Target, the Tse2 ADP-ribosyltransferase toxin domain-containing protein from Alphaproteobacteria (possibly one domain of it): MGITTVDLYRLGNNASARLDNVRSQDVTHYQNSGMTWVKAGTGGISTFDKPIHGKGRLWHLPAGHDYGTLLLVWNDHGQHWSWEPTQDMPLDDYKRLLCVSNAAFM

Starting design, an 82-residue minibinder: MNRRRRSIRDNLRILLRRANRLLRQVESFNKGISRRFRSFVSMAERALREGADTDTLYALREQLLDAIDEIVDMLERARRAQ

Predicted structure:
């Protein structure tokens, strides 16, 4: 359980930050029991603690957000913060957890 | 300590290998789209070669991930339309 300590930014579309849009290369996917799972410790969804430039709309998550049972990893002590599964889990469960935080981006 | 984590440079190198494989598929299919994709891939390769900082590399990785998804979606749609 954790609370964000910095403002976070992500480029998304006009509707959302797309935090729950898990790309095939964001994290390792594997098949288990007829379901797609994501592997802990292999990556996550990117956010940055400074505004970034690029295609799409810039979305902002103010510090103080409860990110629940996800893991927020500060990479290389720079600007990159990865939203990772705390353990291996079904892809759909990971997306559901991300969706909760995605709704808090403005 | 991050012993299990691949460095951003290694991660990006692996991703660029996939991007170059996709480039070869797109070049045989759509010259215009392949030009834009190749230009972006070249920019990312140059950033690695010139020692761009990790924050720059993470930002480029985001763009490359989006570009790859767009290309894969396009190729899937084209294949099904045939």
């Amino acid at each position: 359980m954790g609370i964000t300590t910095v403002d976070l930014y992500r480029l998304g579309n006009n509707a959302s930050a797309r935090l729950d849009n898990v790309r095939s290369q964001d994290v390792t996917h594997y098949q288990n029991s007829g379901m797609t799972w994501v592997k802990a410790g292999t990556g996550g969804i990117s956010t940055f603690d400074k505004p970034i430039h690029g295609k799409g709309r810039l979305w902002h998550l103010p510090a103080g957000h409860d990110y629940g049972t996800l893991l927020l990893v500060w990479n290389d002590h720079g600007q990159h913060w990865s939203w990772e599964p705390t353990q291996d889990m079904p892809l759909d469960d990971y997306k559901r957890l991300l969706c909760v935080s995605n709704a808090a981006f403005m | 300590m991050n012993r299990r984590r691949r460095s951003i440079r290694d991660n990006l190198r692996i991703l660029l290998r996939r991007a170059n494989r996709l480039l070869r598929q797109v070049e045989s299919f759509n010259k215009g789209i392949s030009r834009r994709f190749r230009s972006f891939v070249s920019m990312a390769e140059r950033a690695l070669r010139e020692g761009a900082d990790t924050d720059t590399l993470y930002a480029l990785r985001e763009q490359l991930l989006d570009a790859i998804d767009e290309i894969v979606d396009m190729l899937e749609r084209a294949r099904r339309a045939q």

The site combines the target's strand residues Arg10, Leu11, Ser46, Phe48 and His80 with loops carrying Arg18, Arg23, Gln25, Asp26 and Lys55. The binder meets it mainly through helix 3, with help from helix 1. Below, residues belong to the binder unless assigned to the target. All structures and binding outcomes are computed, and none has been checked by experiment.

## Design 1

Gln63Lys + Leu65Asp alters a glutamine with no stable partner and a leucine resting against target Arg23 and Gln25. Predicted binding is greatly reduced. Lys63 only grazes the target, while Asp65 stays against target Arg23 but approaches target Asp26. Replacing a nonpolar contact with charge repulsion is a plausible cost.

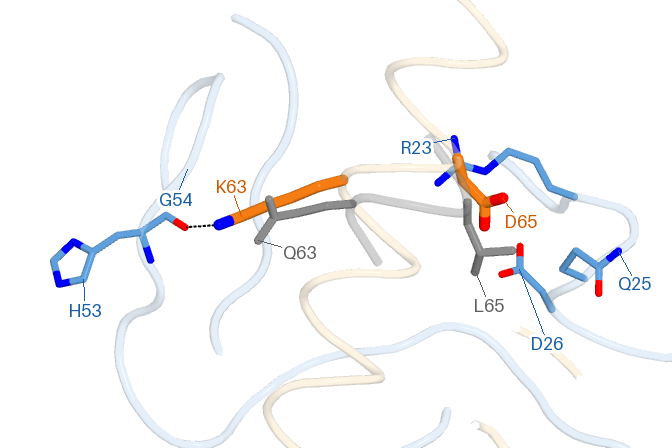
Leu65Asp + Gln63Lys near target Arg23, Asp26 and His53, with old side chains gray, new ones orange and target residues blue. Here and below, any dashes link polar atoms that lie close in one sampled model; the text counts only contacts that most of the models share.

## Design 2

In Ile8Asn + Arg61Asn + Asp66Glu, Ile8 brushes target Asp76, Arg61 hydrogen-bonds to the backbone of target Gln25, and Asp66 forms salt bridges with target Arg18 and Arg23. The design scores far below the start. It cannot be placed reliably, so its contacts are unknown, though Asn61 may be too short to replace arginine.

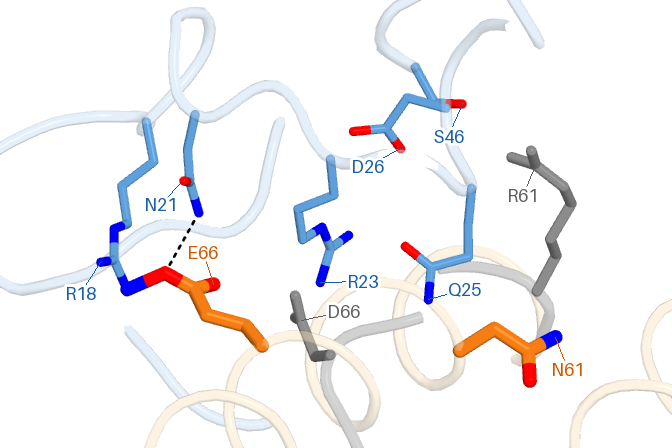
Asp66Glu + Arg61Asn with target Arg18, Arg23 and Gln25.

## Design 3

Next comes Arg5Gln + Tyr58Phe + Glu62Asn. Arg5 pairs with target Glu84, and Glu62 with target Arg10 and Arg23. Tyr58 lies against target Phe48 and His80 and hydrogen-bonds to target Asp76. The combination is predicted to be severely damaging. No dependable binding geometry emerges, perhaps because two charges and a hydroxyl disappear together.

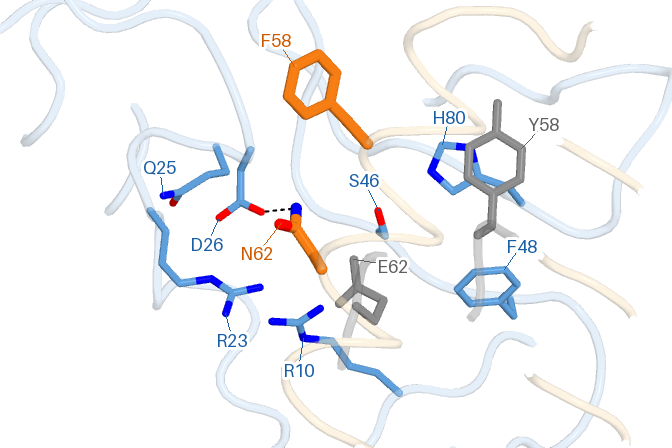
Glu62Asn + Tyr58Phe with target Arg10, Arg23, Phe48 and His80.

## Design 4

Asn11Lys + Asp66Val replaces an asparagine without steady contacts and the aspartate bridging target Arg18 and Arg23. Predicted binding is improved, and this becomes the running best. Both new side chains touch the target only lightly, but Gln63 gains a hydrogen bond to the backbone of target His53, and Asp69 gains one to target Asn21. Valine may let the acid-rich helix settle better, although Lys11 could also contribute.

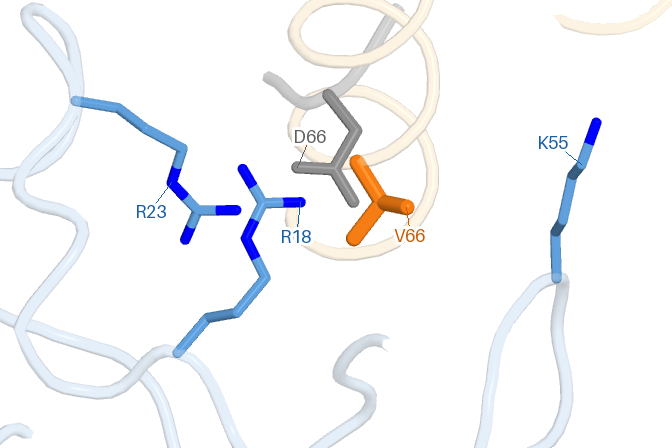
Asp66Val with target Arg18, Arg23 and Lys55.

## Design 5

Thr54Asn + Arg61Lys + Leu65Arg involves a threonine skimming target Asp76, the arginine bonded to target Gln25, and the leucine against target Arg23 and Gln25. It scores far below the running best. Lys61 loses the hydrogen bond. Arg65 reaches the backbone of target Leu11 but sits near positively charged target Arg10, and Glu62 loses its bridge to target Arg23. These losses may outweigh the new bond.

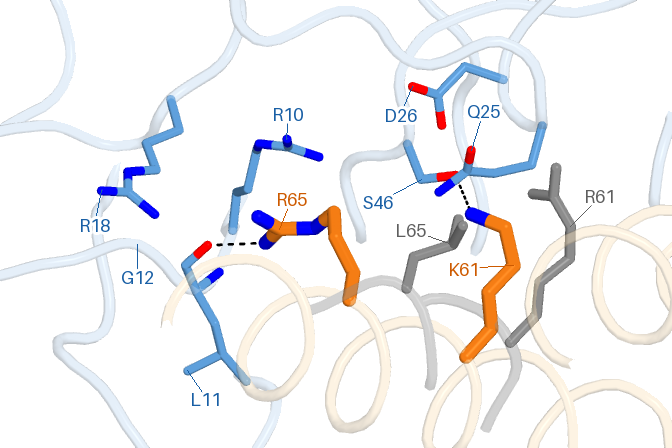
Leu65Arg + Arg61Lys with target Arg10, Leu11 and Gln25.

## Design 6

Before Arg36Gln + Tyr58Thr + Glu62Tyr, Arg36 sits near like-charged target Lys55, Tyr58 covers target Phe48 and His80, and Glu62 pairs with target Arg10 and Arg23. The set is predicted to be strongly deleterious. Gln36 hydrogen-bonds to target Lys55 and Tyr62 makes broad contact with the strands, but Glu62's salt bridges and Tyr58's bond to target Asp76 are gone. Extra packing apparently cannot replace those polar interactions.

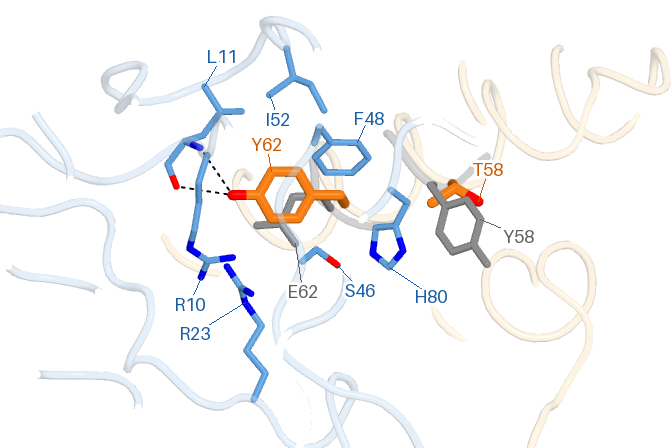
Glu62Tyr + Tyr58Thr with target Arg10, Arg23, Phe48 and His80.

## Design 7

Glu62Asp + Gln63Val + Val66Ala shortens three side chains, which respectively engage target Arg10 and Arg23, bond to target His53, and graze target Arg23 and Lys55. Predicted binding is sharply reduced. The binder adopts a different pose, with neither Asp62 nor Ala66 in stable contact. Aspartate keeps the charge but may lack the reach.

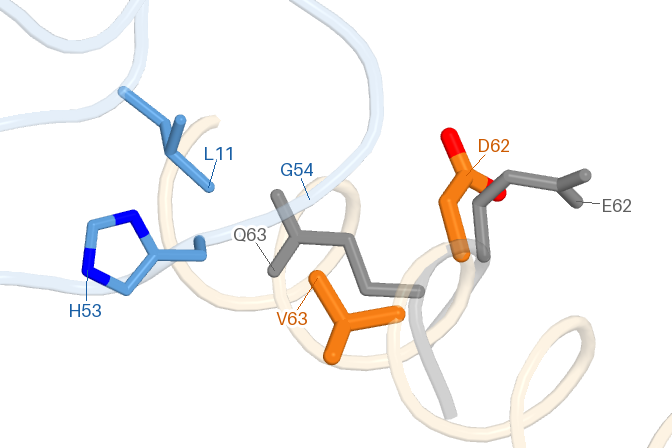
Glu62Asp + Gln63Val with target Leu11, His53 and Gly54, the old binder overlaid on the new pose.

## Design 8

Thr54Asn + Leu65Arg revisits the light contact with target Asp76 and the leucine against target Arg23 and Gln25, this time retaining Arg61. The pair is predicted to be very harmful. Arg65 again bonds to target Leu11 beside target Arg10, and Glu62 again loses target Arg23. Design 5's decline therefore does not require Arg61Lys, but the two remaining changes cannot be separated.

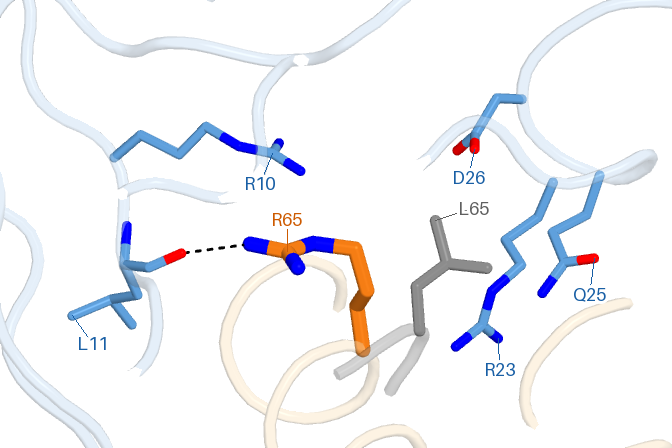
Leu65Arg with target Arg10, Leu11, Arg23 and Gln25.

## Design 9

Leu65Lys + Glu70Ile changes the same leucine and a glutamate paired with target Lys55. The design scores far below the running best, and its placement is uncertain. Removing an acid while adding a base may suit this positively charged surface poorly.

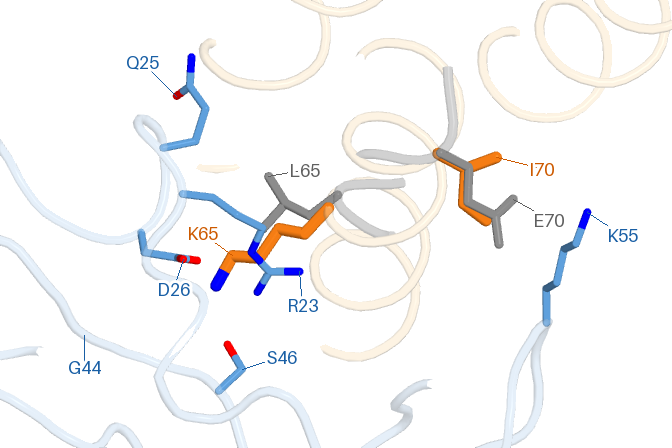
Leu65Lys + Glu70Ile, overlaid on the earlier pose, with target Arg23, Gln25 and Lys55.

## Design 10

In Arg6Met + Gln63Lys, Arg6 has no lasting contact and Gln63 bonds to the backbone of target His53. The pair is predicted to be neutral, leaving design 4 as the running best. Met6 stays free and Lys63 preserves the bond. This points toward Leu65Asp as design 1's problem, although the backgrounds differ.

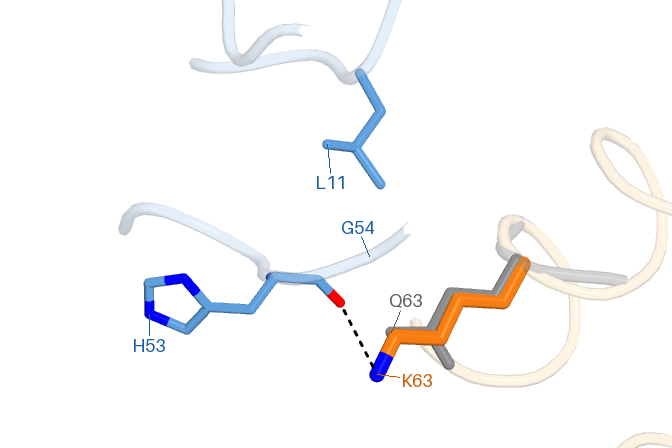
Gln63Lys with target Leu11, His53 and Gly54.

## Design 11

Arg3His + Asp73Tyr changes two residues without stable target partners. Predicted binding is essentially unchanged, and the pair is not kept. Neither replacement engages the target, which probably explains the indifference.

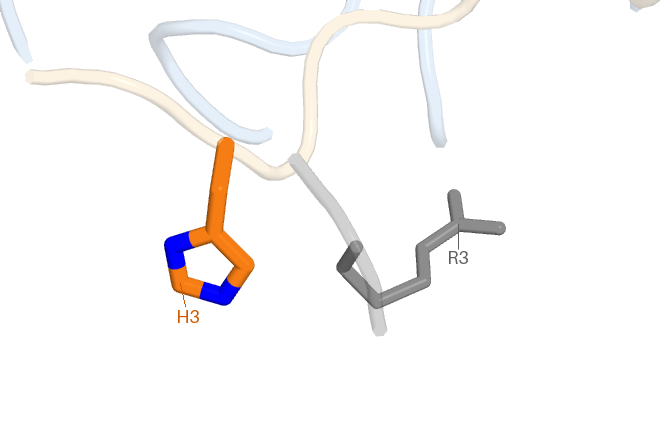
Arg3His, with the old binder overlaid on the new pose and no target residue close enough to draw.

## Design 12

Arg36Pro + Leu65Asp + Glu70Asp alters both charged neighbors of target Lys55 and the leucine against target Arg23 and Gln25. The set is predicted to be highly damaging. The pose shifts, and Asp65 bridges target Arg18 and Arg23, but Asp70 hardly reaches target Lys55 and Asp55 loses contacts with target Gly78 and Gln79. Proline may also distort helix 2. New salt bridges alone do not ensure a better prediction.

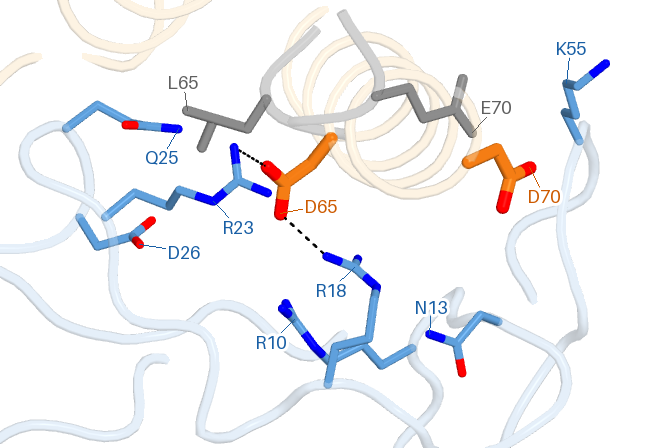
Leu65Asp + Glu70Asp with target Arg18, Arg23 and Lys55.

## Design 13

Glu62Val + Gln63Asn changes the partner of target Arg10 and Arg23 and the residue bonded to target His53. Predicted binding is greatly reduced. Val62 touches target Phe48 and Gln79 but cannot form salt bridges, and Asn63 loses its hold. Every replacement of Glu62 has accompanied a large decline, suggesting that both its length and charge matter.

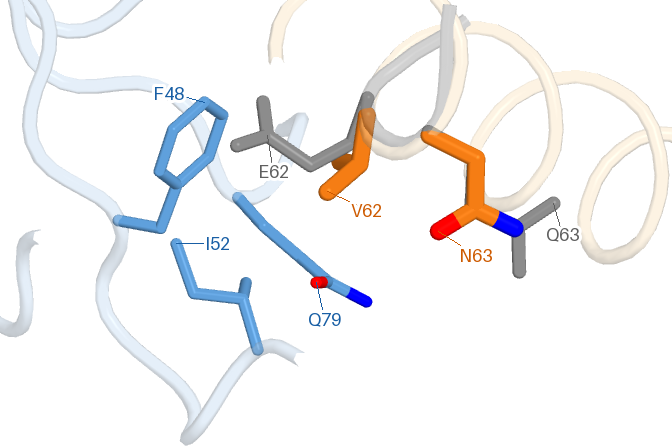
Glu62Val + Gln63Asn with target Phe48, Ile52 and Gln79, the old binder overlaid on the new pose.

## Design 14

With Ile14Asn + Gln63Phe, the outgoing residues brush target Gln25 and bond to target His53, respectively. The pair is predicted to be tolerated, without displacing the running best. Asn14 makes no steady contact, while Phe63 lies against target Leu11 and His53. Its packing may compensate for the lost hydrogen bond.

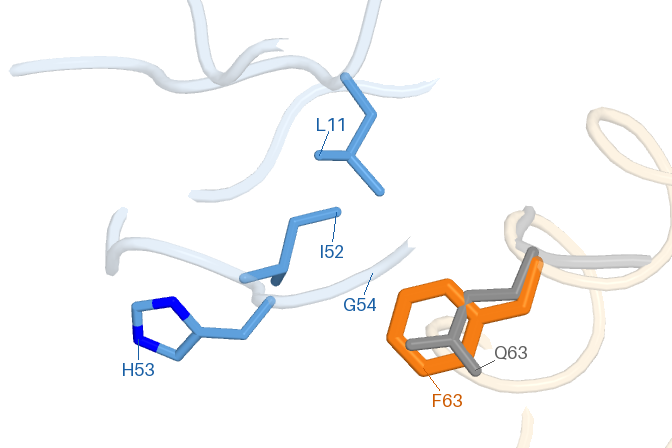
Gln63Phe with target Leu11, Ile52 and His53.

## Design 15

Consider Arg18Ile + Asp55Tyr + Asp69Asn. The binder's Arg18 rests against target Gln25, Asp55 holds the loop at target Gln79, and Asp69 engages target Arg18, Asn21 and Arg23. The design scores far below the running best. No trustworthy pose results, possibly because three separate footholds are disturbed at once.

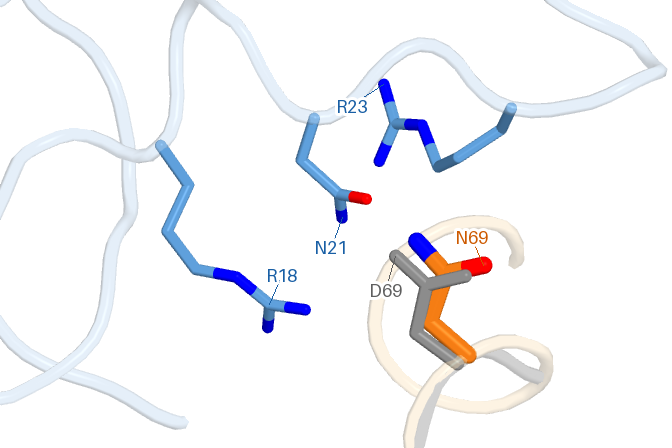
Asp69Asn, overlaid on the earlier pose, with target Arg18, Asn21 and Arg23.

## Design 16

Ile8Val + Leu65Lys changes an isoleucine now free of the target and the leucine against target Arg23 and Gln25. The pair is predicted to be strongly deleterious. Val8 remains free and Lys65 pairs with target Asp26, but Glu62 loses target Arg23 and Asp69 loses target Asn21. Lysine probably disrupts its neighbors more than its salt bridge repays.

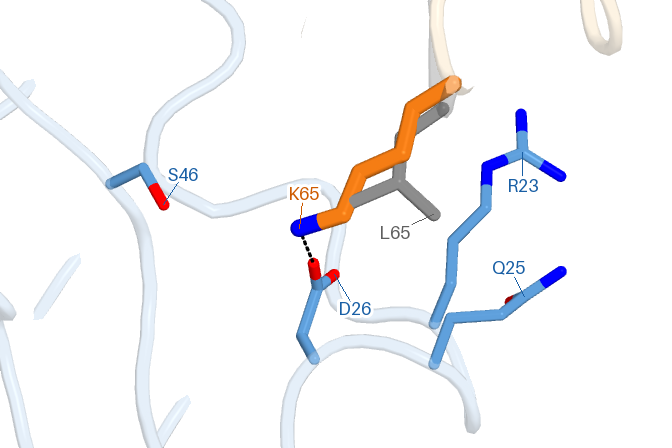
Leu65Lys with target Arg23, Gln25 and Asp26.

## Design 17

Arg3Lys + Asp69Gln replaces an unengaged arginine and the aspartate that pairs with target Arg18 and hydrogen-bonds to target Asn21. Predicted binding is much reduced. Lys3 has no partner, and Gln69 only skims target Asn21 and Arg23. Since position 3 tolerates histidine, losing the acid at 69 is the likelier cause.

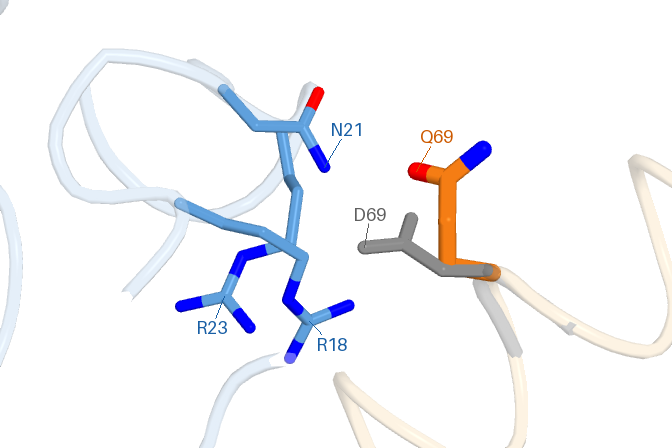
Asp69Gln with target Arg18, Asn21 and Arg23.

## Design 18

Arg18Ala + Arg61Pro removes two binder arginines that contact target Gln25. This is predicted to be very harmful, and the binder's position is unresolved. Besides losing those contacts, the design puts proline within helix 3, where it may break the backbone hydrogen-bond pattern.

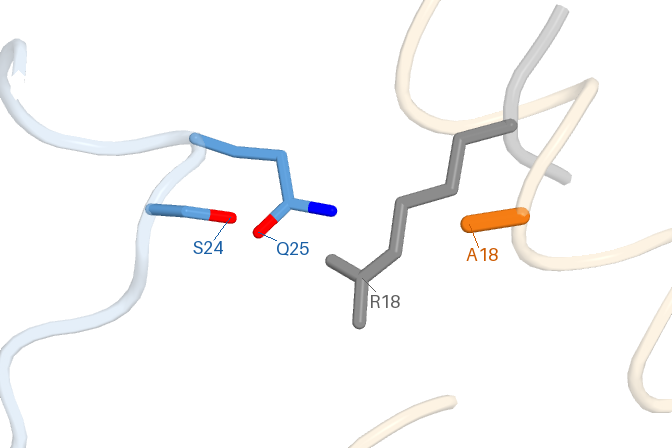
Arg18Ala with target Ser24 and Gln25.

## Design 19

In Phe40Asp + Ala59Ile + Leu65Arg, Phe40 has no stable partner, Ala59 grazes target Phe48, and Leu65 rests against target Arg23 and Gln25. The set is predicted to be beneficial and becomes the running best. Asp40 pairs with target Lys55, Ile59 fits against target Phe48, and Arg61 gains a bridge to target Asp26. Arg65 behaves much as in designs 5 and 8, so the new contacts at 40 and 59, or the absence of Thr54Asn, may explain the difference.

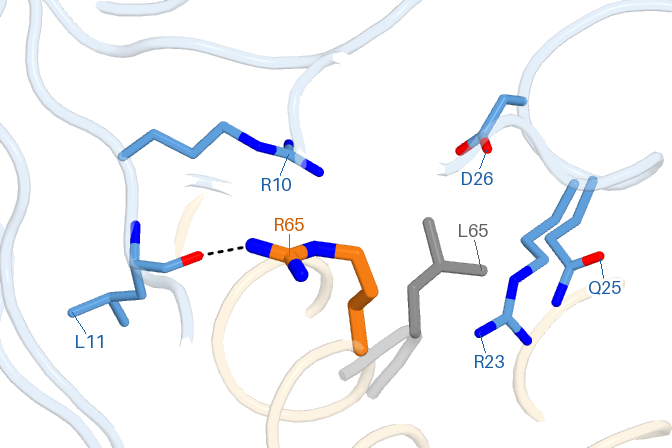
Leu65Arg with target Arg10, Leu11, Arg23 and Asp26.

## What the target wants

Design 19 is the overall best, carrying Asn11Lys + Phe40Asp + Ala59Ile + Leu65Arg + Asp66Val. It scores far above the start and has a confidently predicted interface.

Final sequence: MNRRRRSIRDKLRILLRRANRLLRQVESFNKGISRRFRSDVSMAERALREGADTDTLYILREQLRVAIDEIVDMLERARRAQ

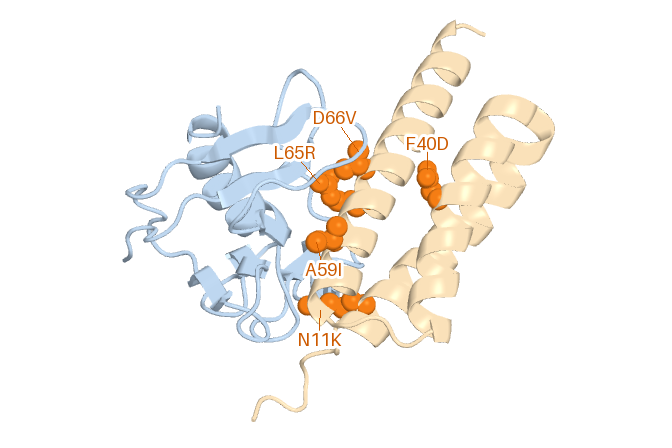
The final complex, with the target pale blue, the binder pale orange and side chains that differ from the start as orange spheres.

The predictions favor acids facing the target's basic residues: Glu62 at target Arg10, Asp69 at target Arg18 and Arg23, and Asp40 and Glu70 near target Lys55. They favor Tyr58 and Ile59 against target Phe48, valine at 66 beside target Leu11, Arg61 reaching target Gln25 and Asp26, and Asp55 at target Gln79. These preferences are inferred from grouped changes, so individual contributions remain uncertain.

Positions 3, 6, 14 and 73 appear permissive, and 63 accepts glutamine, lysine or phenylalanine. Position 65 depends on context: leucine is compatible, arginine scores well only alongside Asp40 and Ile59 with Thr54 retained, and aspartate and lysine appear only in much poorer designs. The predictions argue against shortening or neutralizing Glu62, removing the charge at 69, replacing Tyr58 or Arg61, and putting proline in the helices.